Researcher: The target is a thioredoxin family protein from Thermodesulfobacteriota: MKIEVLGSGCKKCEELYENTKTALFELQKDIILEKISDVNYIAKMGVFMTPALVINGNVVSVGKSLSKDEIKTKILEYSKNE

The starting nanobody, numbered sequentially along its chain, is: QVQLVESGGGLVQAGGSLRLSCAASGLTVSRNEMGWFRQAPGKEREFVAAIQSSGITHYADSVKGRFTISRDNSKNTQYLQMNSLKPEDTAVYYCAALARRSSSSYDYTNYWGQGTQVTVSS

This is the structural model for those sequences.
Amino acid sequence: MKIEVLGSGCKKCEELYENTKTALFELQKDIILEKISDVNYIAKMGVFMTPALVINGNVVSVGKSLSKDEIKTKILEYSKNE
Amino acid sequence: QVQLVESGGGLVQAGGSLRLSCAASGLTVSRNEMGWFRQAPGKEREFVAAIQSSGITHYADSVKGRFTISRDNSKNTQYLQMNSLKPEDTAVYYCAALARRSSSSYDYTNYWGQGTQVTVSS
Repeated sequence: MKIEVLGSGCKKCEELYENTKTALFELQKDIILEKISDVNYIAKMGVFMTPALVINGNVVSVGKSLSKDEIKTKILEYSKNE
Repeated sequence: QVQLVESGGGLVQAGGSLRLSCAASGLTVSRNEMGWFRQAPGKEREFVAAIQSSGITHYADSVKGRFTISRDNSKNTQYLQMNSLKPEDTAVYYCAALARRSSSSYDYTNYWGQGTQVTVSS
């Protein structure tokens, strides 16, 4: 499973990144997690409002900082679709 | 090499308090996701508390209001203050961290201490 947090330098971007780490920690998951700030990459993903959460190439949230519980739900949802 | 060493466990009567400590080496407590898990006999290991690098804390519902996670960055140590202890809190408590395997890696892994026994008698 690969998780990407898209966004650069904003408070919501940092919150989403930290909450994603907490969600992974609580789930006891070893996962590839990237923090992406390259604007060209973000645009290619079809994202025009940061931050964004991407799970296995699927954009699951745009423009907001999800809580760690919301992120846990998304991770578990997309774990089934392996 | 990452090493996490717990201390402060023991036997305590219900309603009592304990403070667990976890001294870390090979990683920086203030720069990583740090926390505590516990495992009672015959049960799966469960999340107890976490502190983010930012200082934001999270707690399992079963311990909210009774347990407090903290850290002392100068000692590279995290703590779990456990108040109003119940027999249900009896478990081996593990210090844990989520950190990258290496600075050039995108994969995160959990690092675990050896655990410290907490026994709450009624």

Modeller: All structures and binding effects here come from computation, not measurement.

Researcher: What does Y108F do in the binder's CDR3?

Modeller: It ranks better and becomes the working design. Removing the hydroxyl costs a hydrogen bond to target Tyr17, but the ring still lies against Lys21 and Leu33, and the backbone still bonds to Ile31. This partly greasy patch may prefer a plain hydrocarbon ring.

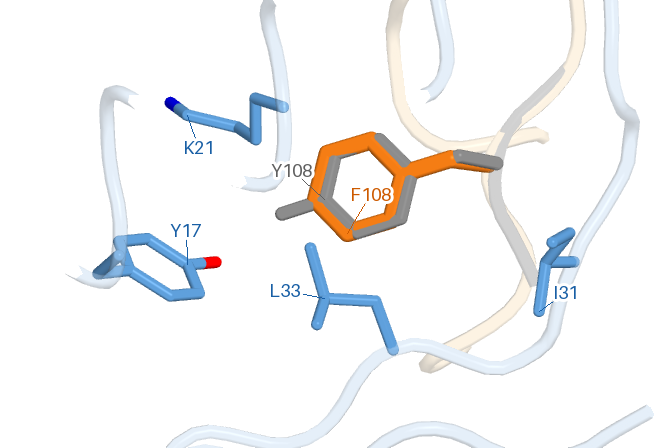
Y108F near target Tyr17, Lys21, Ile31 and Leu33, with the old side chain gray, the new orange and target residues blue. Each close-up shows one of several predicted models, with close polar atoms joined by dashes; the text follows the consensus of the predictions, so the two can differ.

Researcher: And D107Y with N110R, in the same loop?

Modeller: Predicted binding is far weaker. Tyr107 gains contact with target Ile32, and Arg110 trades a bond to Asp30 for bonds to the Leu24 and Phe25 backbone. However, CDR3 loses its backbone pairing with the target strand at Ile31 and Leu33, which may outweigh those gains.

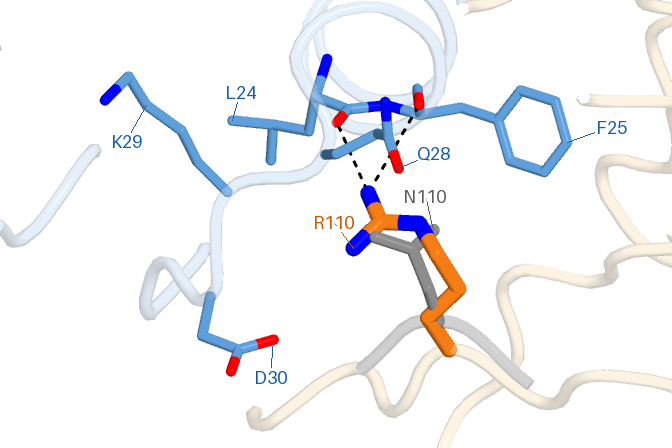
N110R with target Leu24, Phe25, Gln28 and Asp30.

Researcher: What about L98R, also in CDR3?

Modeller: It ranks worse. Leu98 rests against Lys21 and Phe25 on a target helix. Arginine keeps Phe25 and reaches Leu24 and the Lys29 backbone, but binder Phe108 loses its hold on Ile31 and Leu33. The long, charged side chain may disturb the loop.

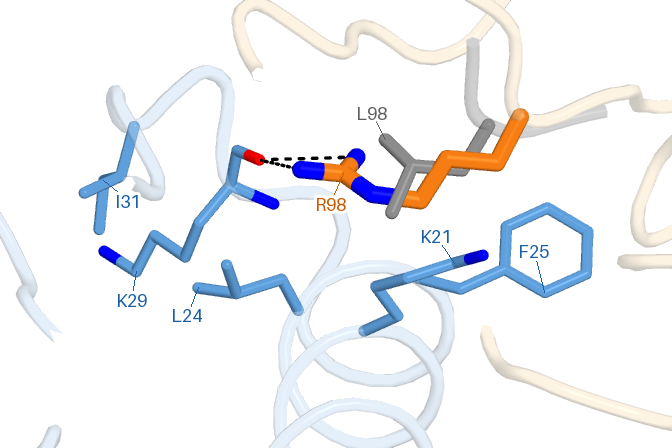
L98R with target Lys21, Leu24, Phe25 and Lys29.

Researcher: How does E33K in CDR1 fare with N110E?

Modeller: Far worse, with no reliable binding arrangement predicted. Binder Glu33 sits near the like-charged target Glu18, so lysine looks attractive, but Glu110 puts a negative charge where asparagine bonds to target Asp30. Either substitution could be responsible.

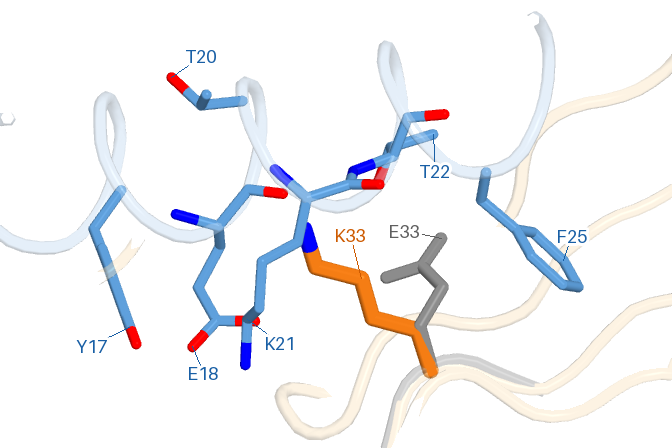
E33K laid onto the earlier pose, with target Glu18, Thr22 and Phe25.

Researcher: And G35D in CDR1?

Modeller: Predicted binding is much weaker, and the complex is uncertain. Gly35 only grazes target Phe25. Having no side chain, it probably leaves room for that ring, whereas aspartate would add bulk and charge beside it.

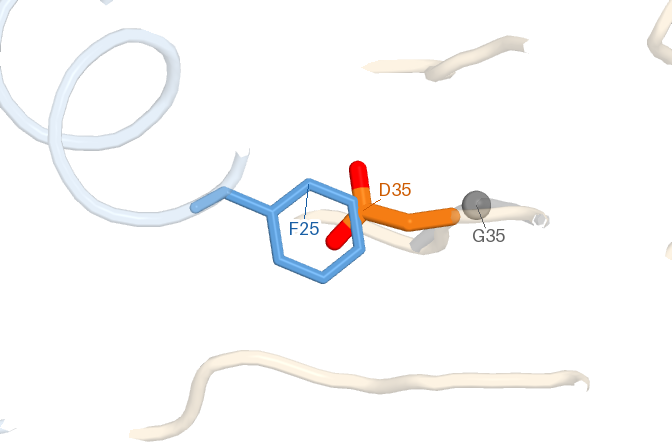
G35D laid onto the earlier pose, with target Phe25.

Researcher: What happens with S53G in CDR2 and Y106F in CDR3?

Modeller: The rank is about the same, so the working design stays. Position 53 is marginal to target Glu18 either way. Phe106 keeps tyrosine's backbone bond to Leu33 and its contact with Glu34, suggesting that the hydroxyl matters little.

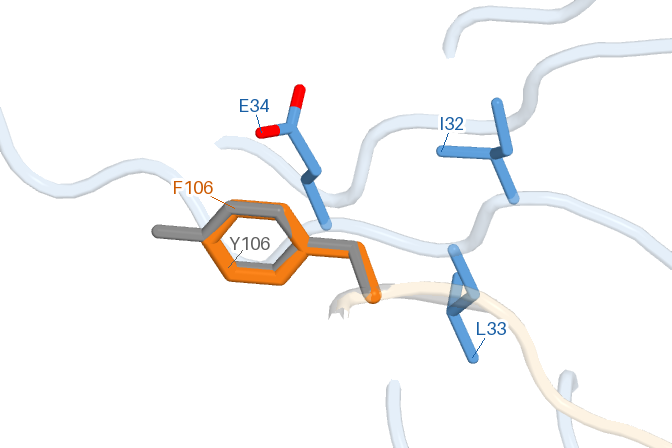
Y106F with target Ile32, Leu33 and Glu34.

Researcher: How about H58E in CDR2 with T109N?

Modeller: The variant ranks far worse and has no dependable placement. His58 lies against target Thr22 and Lys68, while Thr109 hydrogen-bonds to Asp30. Glutamate might pair with Lys68, but target Glu26 is also close. The two effects cannot be separated.

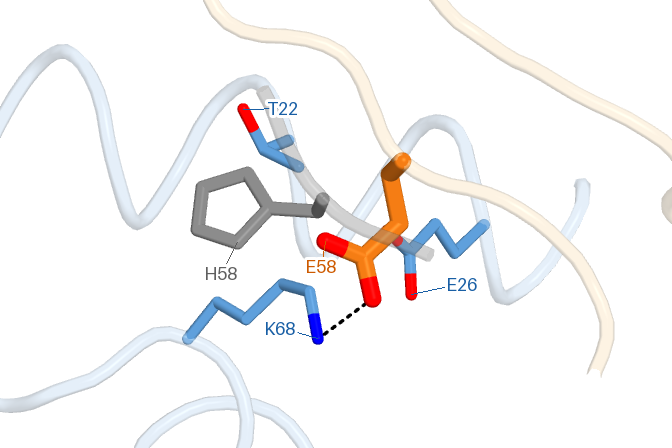
H58E with target Thr22, Glu26 and Lys68.

Researcher: And E33I with H58Y?

Modeller: Predicted binding is stronger, and both enter the working design. Ile33 gives up a hydrogen bond to target Thr22 but removes the like charge near Glu18, and it nestles against Lys21, Thr22 and Phe25. Tyr58 keeps histidine's partners, and framework Phe47 now meets Phe25. Less repulsion and better nonpolar packing plausibly help, though neither substitution is isolated.

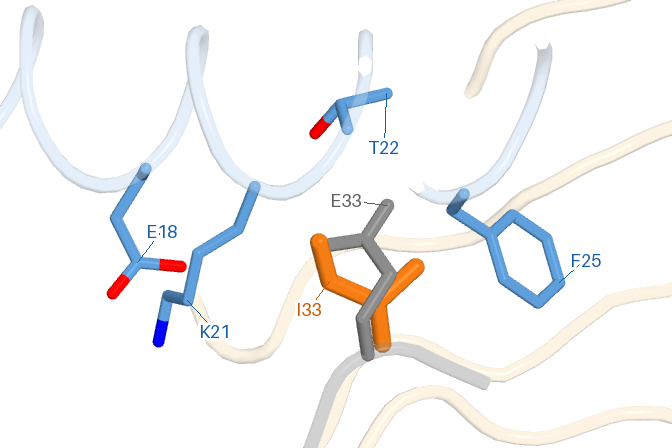
E33I with target Glu18, Lys21, Thr22 and Phe25.

Researcher: What does Y106L do?

Modeller: The rank hardly moves, and tyrosine stays. Leucine preserves the backbone bond to target Leu33 and the Glu34 contact, adding Ile32. A ring seems optional here.

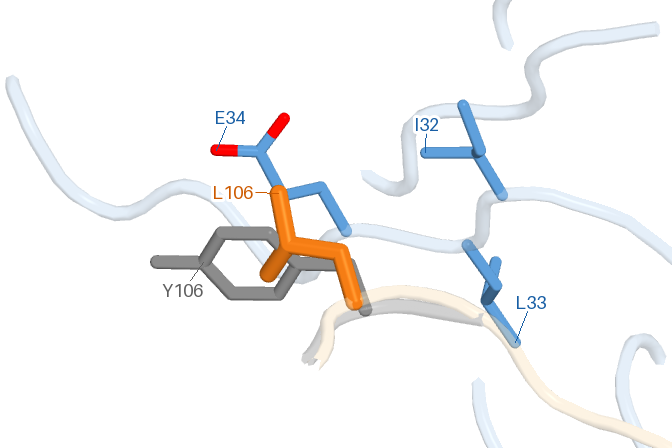
Y106L with target Ile32, Leu33 and Glu34.

Researcher: And N110S?

Modeller: Predicted binding is essentially unchanged, so asparagine remains. In this working design Asn110 only brushes target Phe25, Gln28 and Asp30, and serine is similarly peripheral. Binder Arg100 gains a bond to Tyr17, while Phe47 loses Phe25.

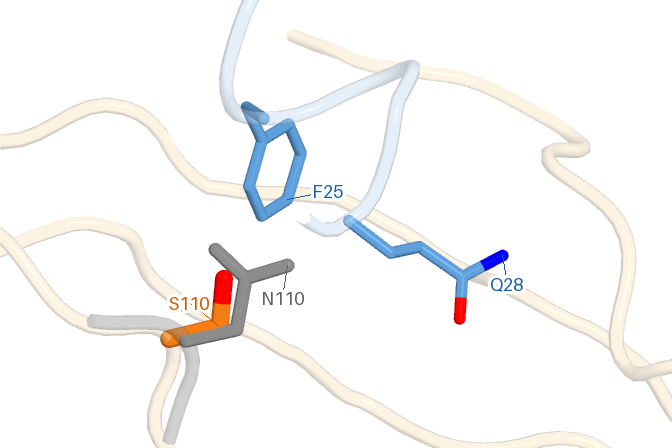
N110S with target Phe25 and Gln28.

Researcher: What about L98D with D107E?

Modeller: It ranks about level and is not kept. Asp98 retains target Phe25 but loses Lys21, Glu107 gains Ile32, and binder Tyr106 lets go of the strand. The contacts don't explain why these losses cost so little.

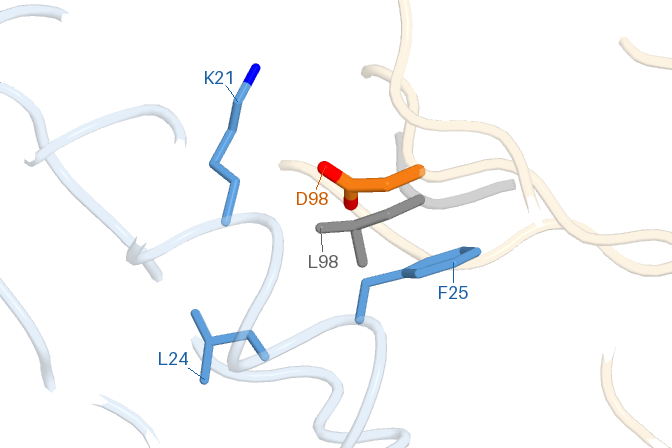
L98D with target Lys21, Leu24 and Phe25.

Researcher: How does F108L compare?

Modeller: It ranks worse. Leucine still touches target Lys21 and Leu33, but the backbone bonds from binder 108 to Ile31 and from 106 to Leu33 both disappear. The flat ring may help seat CDR3 along the strand.

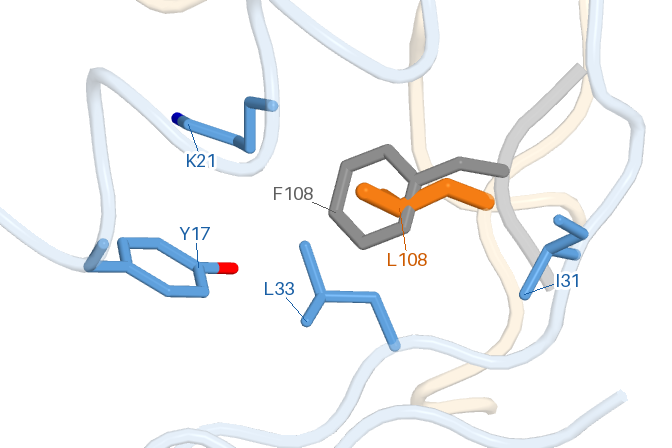
F108L with target Lys21, Ile31 and Leu33.

Researcher: And L98F with D107E?

Modeller: Predicted binding is stronger, making this the working design. Phe98 adds target Leu24 to leucine's Lys21 and Phe25 contacts, while Glu107 stays peripheral. Binder Tyr58 gains a bond to Asn19, and Asn110 one to the Phe25 backbone. The previous variant with D107E differs only at 98, so phenylalanine outdoes aspartate there, probably by covering more nonpolar helix surface.

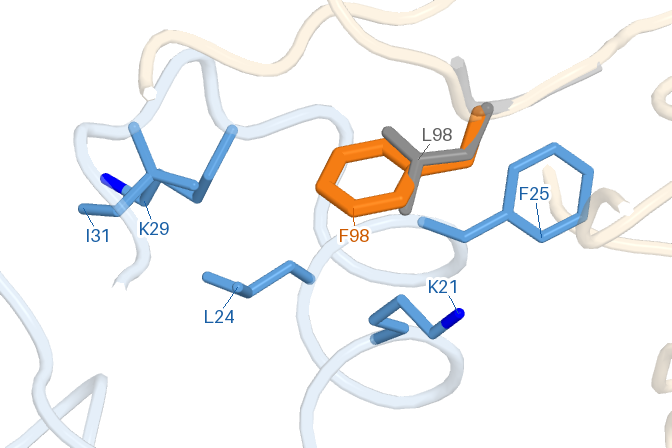
L98F with target Lys21, Leu24 and Phe25.

Researcher: What does Y58T do?

Modeller: The variant ranks worse. Threonine keeps target Lys68 and finds a hydrogen bond to Glu26, but loses Thr22 and the Asn19 bond. It is probably too short to span what tyrosine covers.

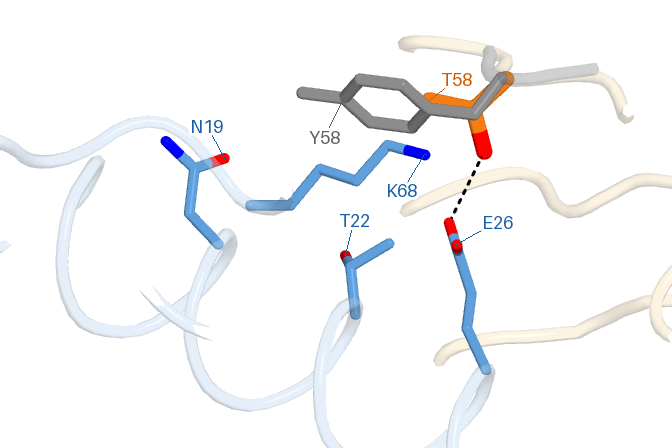
Y58T with target Asn19, Thr22, Glu26 and Lys68.

Researcher: How about A50T in CDR2 with R101L in CDR3?

Modeller: Predicted binding is far weaker. Leu101 cannot form arginine's salt bridge to target Asp30 and finds no lasting partner. Thr50 still touches Phe25, but binder Phe47 loses that ring and Tyr58 loses Asn19. Crowding, the missing charge pair or both may be responsible.

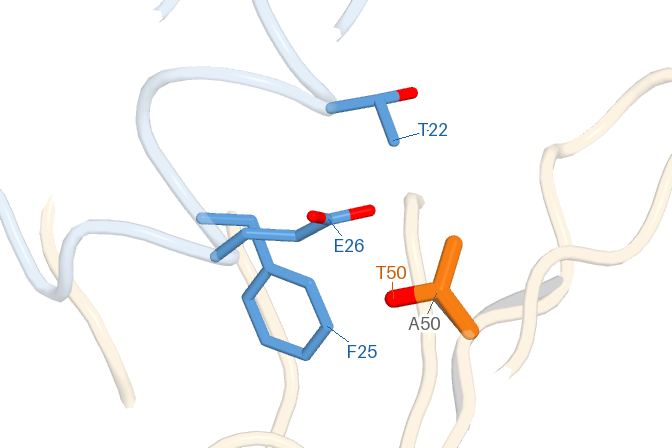
A50T with target Thr22, Phe25 and Glu26.

Researcher: And Y106R with N110W?

Modeller: It ranks much worse, with no trustworthy complex. Tyr106 pairs with the target strand, and Asn110 bonds to the Phe25 backbone. Added charge at one site or bulk at the other might unseat CDR3.

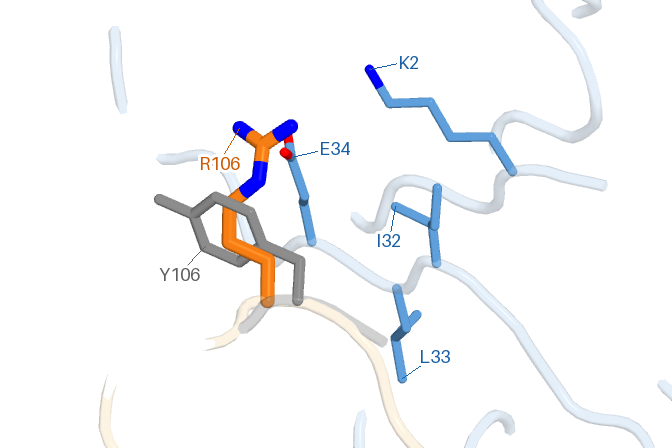
Y106R laid onto the earlier pose, with target Lys2, Leu33 and Glu34.

Researcher: What about I33F with R101W?

Modeller: Predicted binding is far weaker, and the placement is again uncertain. Phenylalanine may be too large for isoleucine's spot against target Lys21 and Phe25, and tryptophan cannot make the Asp30 salt bridge. Either could matter.

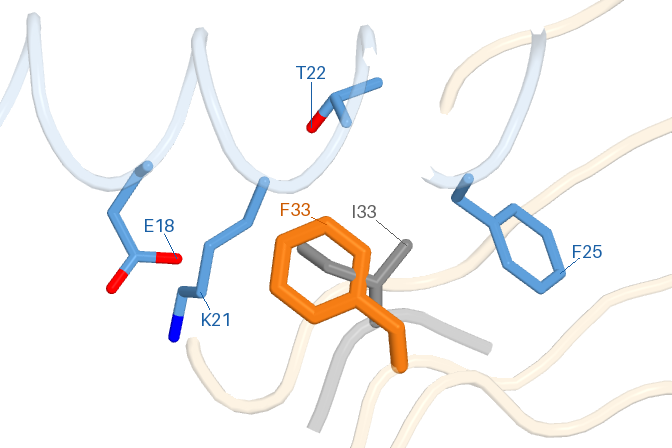
I33F with target Lys21, Thr22 and Phe25.

Researcher: How do F98D and E107F fare together?

Modeller: They rank worse. Asp98 keeps only target Phe25, giving up Lys21 and Leu24. Phe107 gains Asp30 and Ile31, but apparently does not compensate. This fits the earlier advantage of phenylalanine over aspartate at 98.

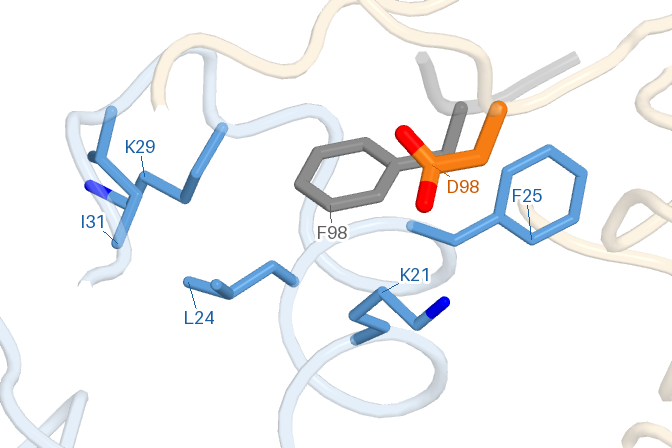
F98D with target Lys21, Leu24 and Phe25.

Researcher: And I33H with R100I in CDR3?

Modeller: Predicted binding is much weaker. His33 hydrogen-bonds to target Thr22 and the Glu18 backbone but loses Phe25, while Ile100 loses arginine's faint contact with Tyr17. The new polar bonds may be a poor trade for nonpolar packing, though R100I could also contribute.

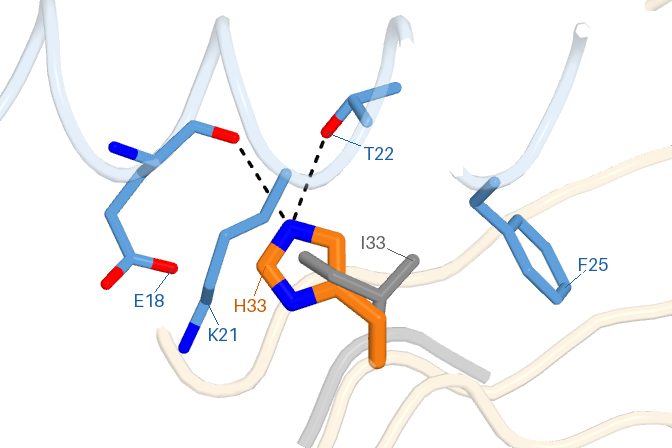
I33H with target Glu18, Lys21, Thr22 and Phe25.

Researcher: Which design comes out best overall?

Modeller: The one carrying E33I, H58Y, L98F, D107E and Y108F, which ranks far better than the start and has a confidently predicted interface: QVQLVESGGGLVQAGGSLRLSCAASGLTVSRNIMGWFRQAPGKEREFVAAIQSSGITYYADSVKGRFTISRDNSKNTQYLQMNSLKPEDTAVYYCAAFARRSSSSYEFTNYWGQGTQVTVSS

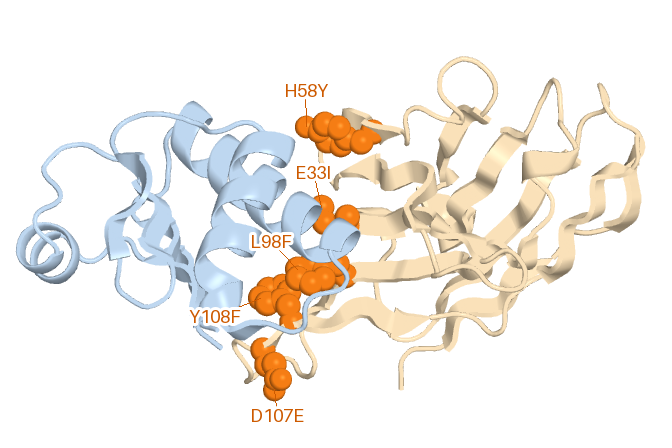
The final complex, with the target pale blue, the binder pale orange and the substituted side chains as orange spheres.

Researcher: What does this target want from a binder?

Modeller: The predictions favor a snug, nonpolar surround for target Phe25: binder Ile33, Phe98 and framework Phe37 and Phe47, with small residues at 35 and 50. They favor Tyr58 spanning target Asn19, Thr22 and Lys68, and CDR3 pairing its backbone with target Ile31 and Leu33. For that stretch, phenylalanine at 108 beats tyrosine and leucine, while 106 accepts tyrosine, phenylalanine or leucine.

The favored design also keeps polar anchors: binder Gln52 to Asn19 and Thr22, Arg45 to Gln28, and Arg101 and Thr109 to Asp30. The predictions argue against aspartate at 35, arginine at 98 and threonine at 58. Replacing Arg101, or putting bulky or charged residues at 110, also looks risky, though that evidence comes only from paired substitutions.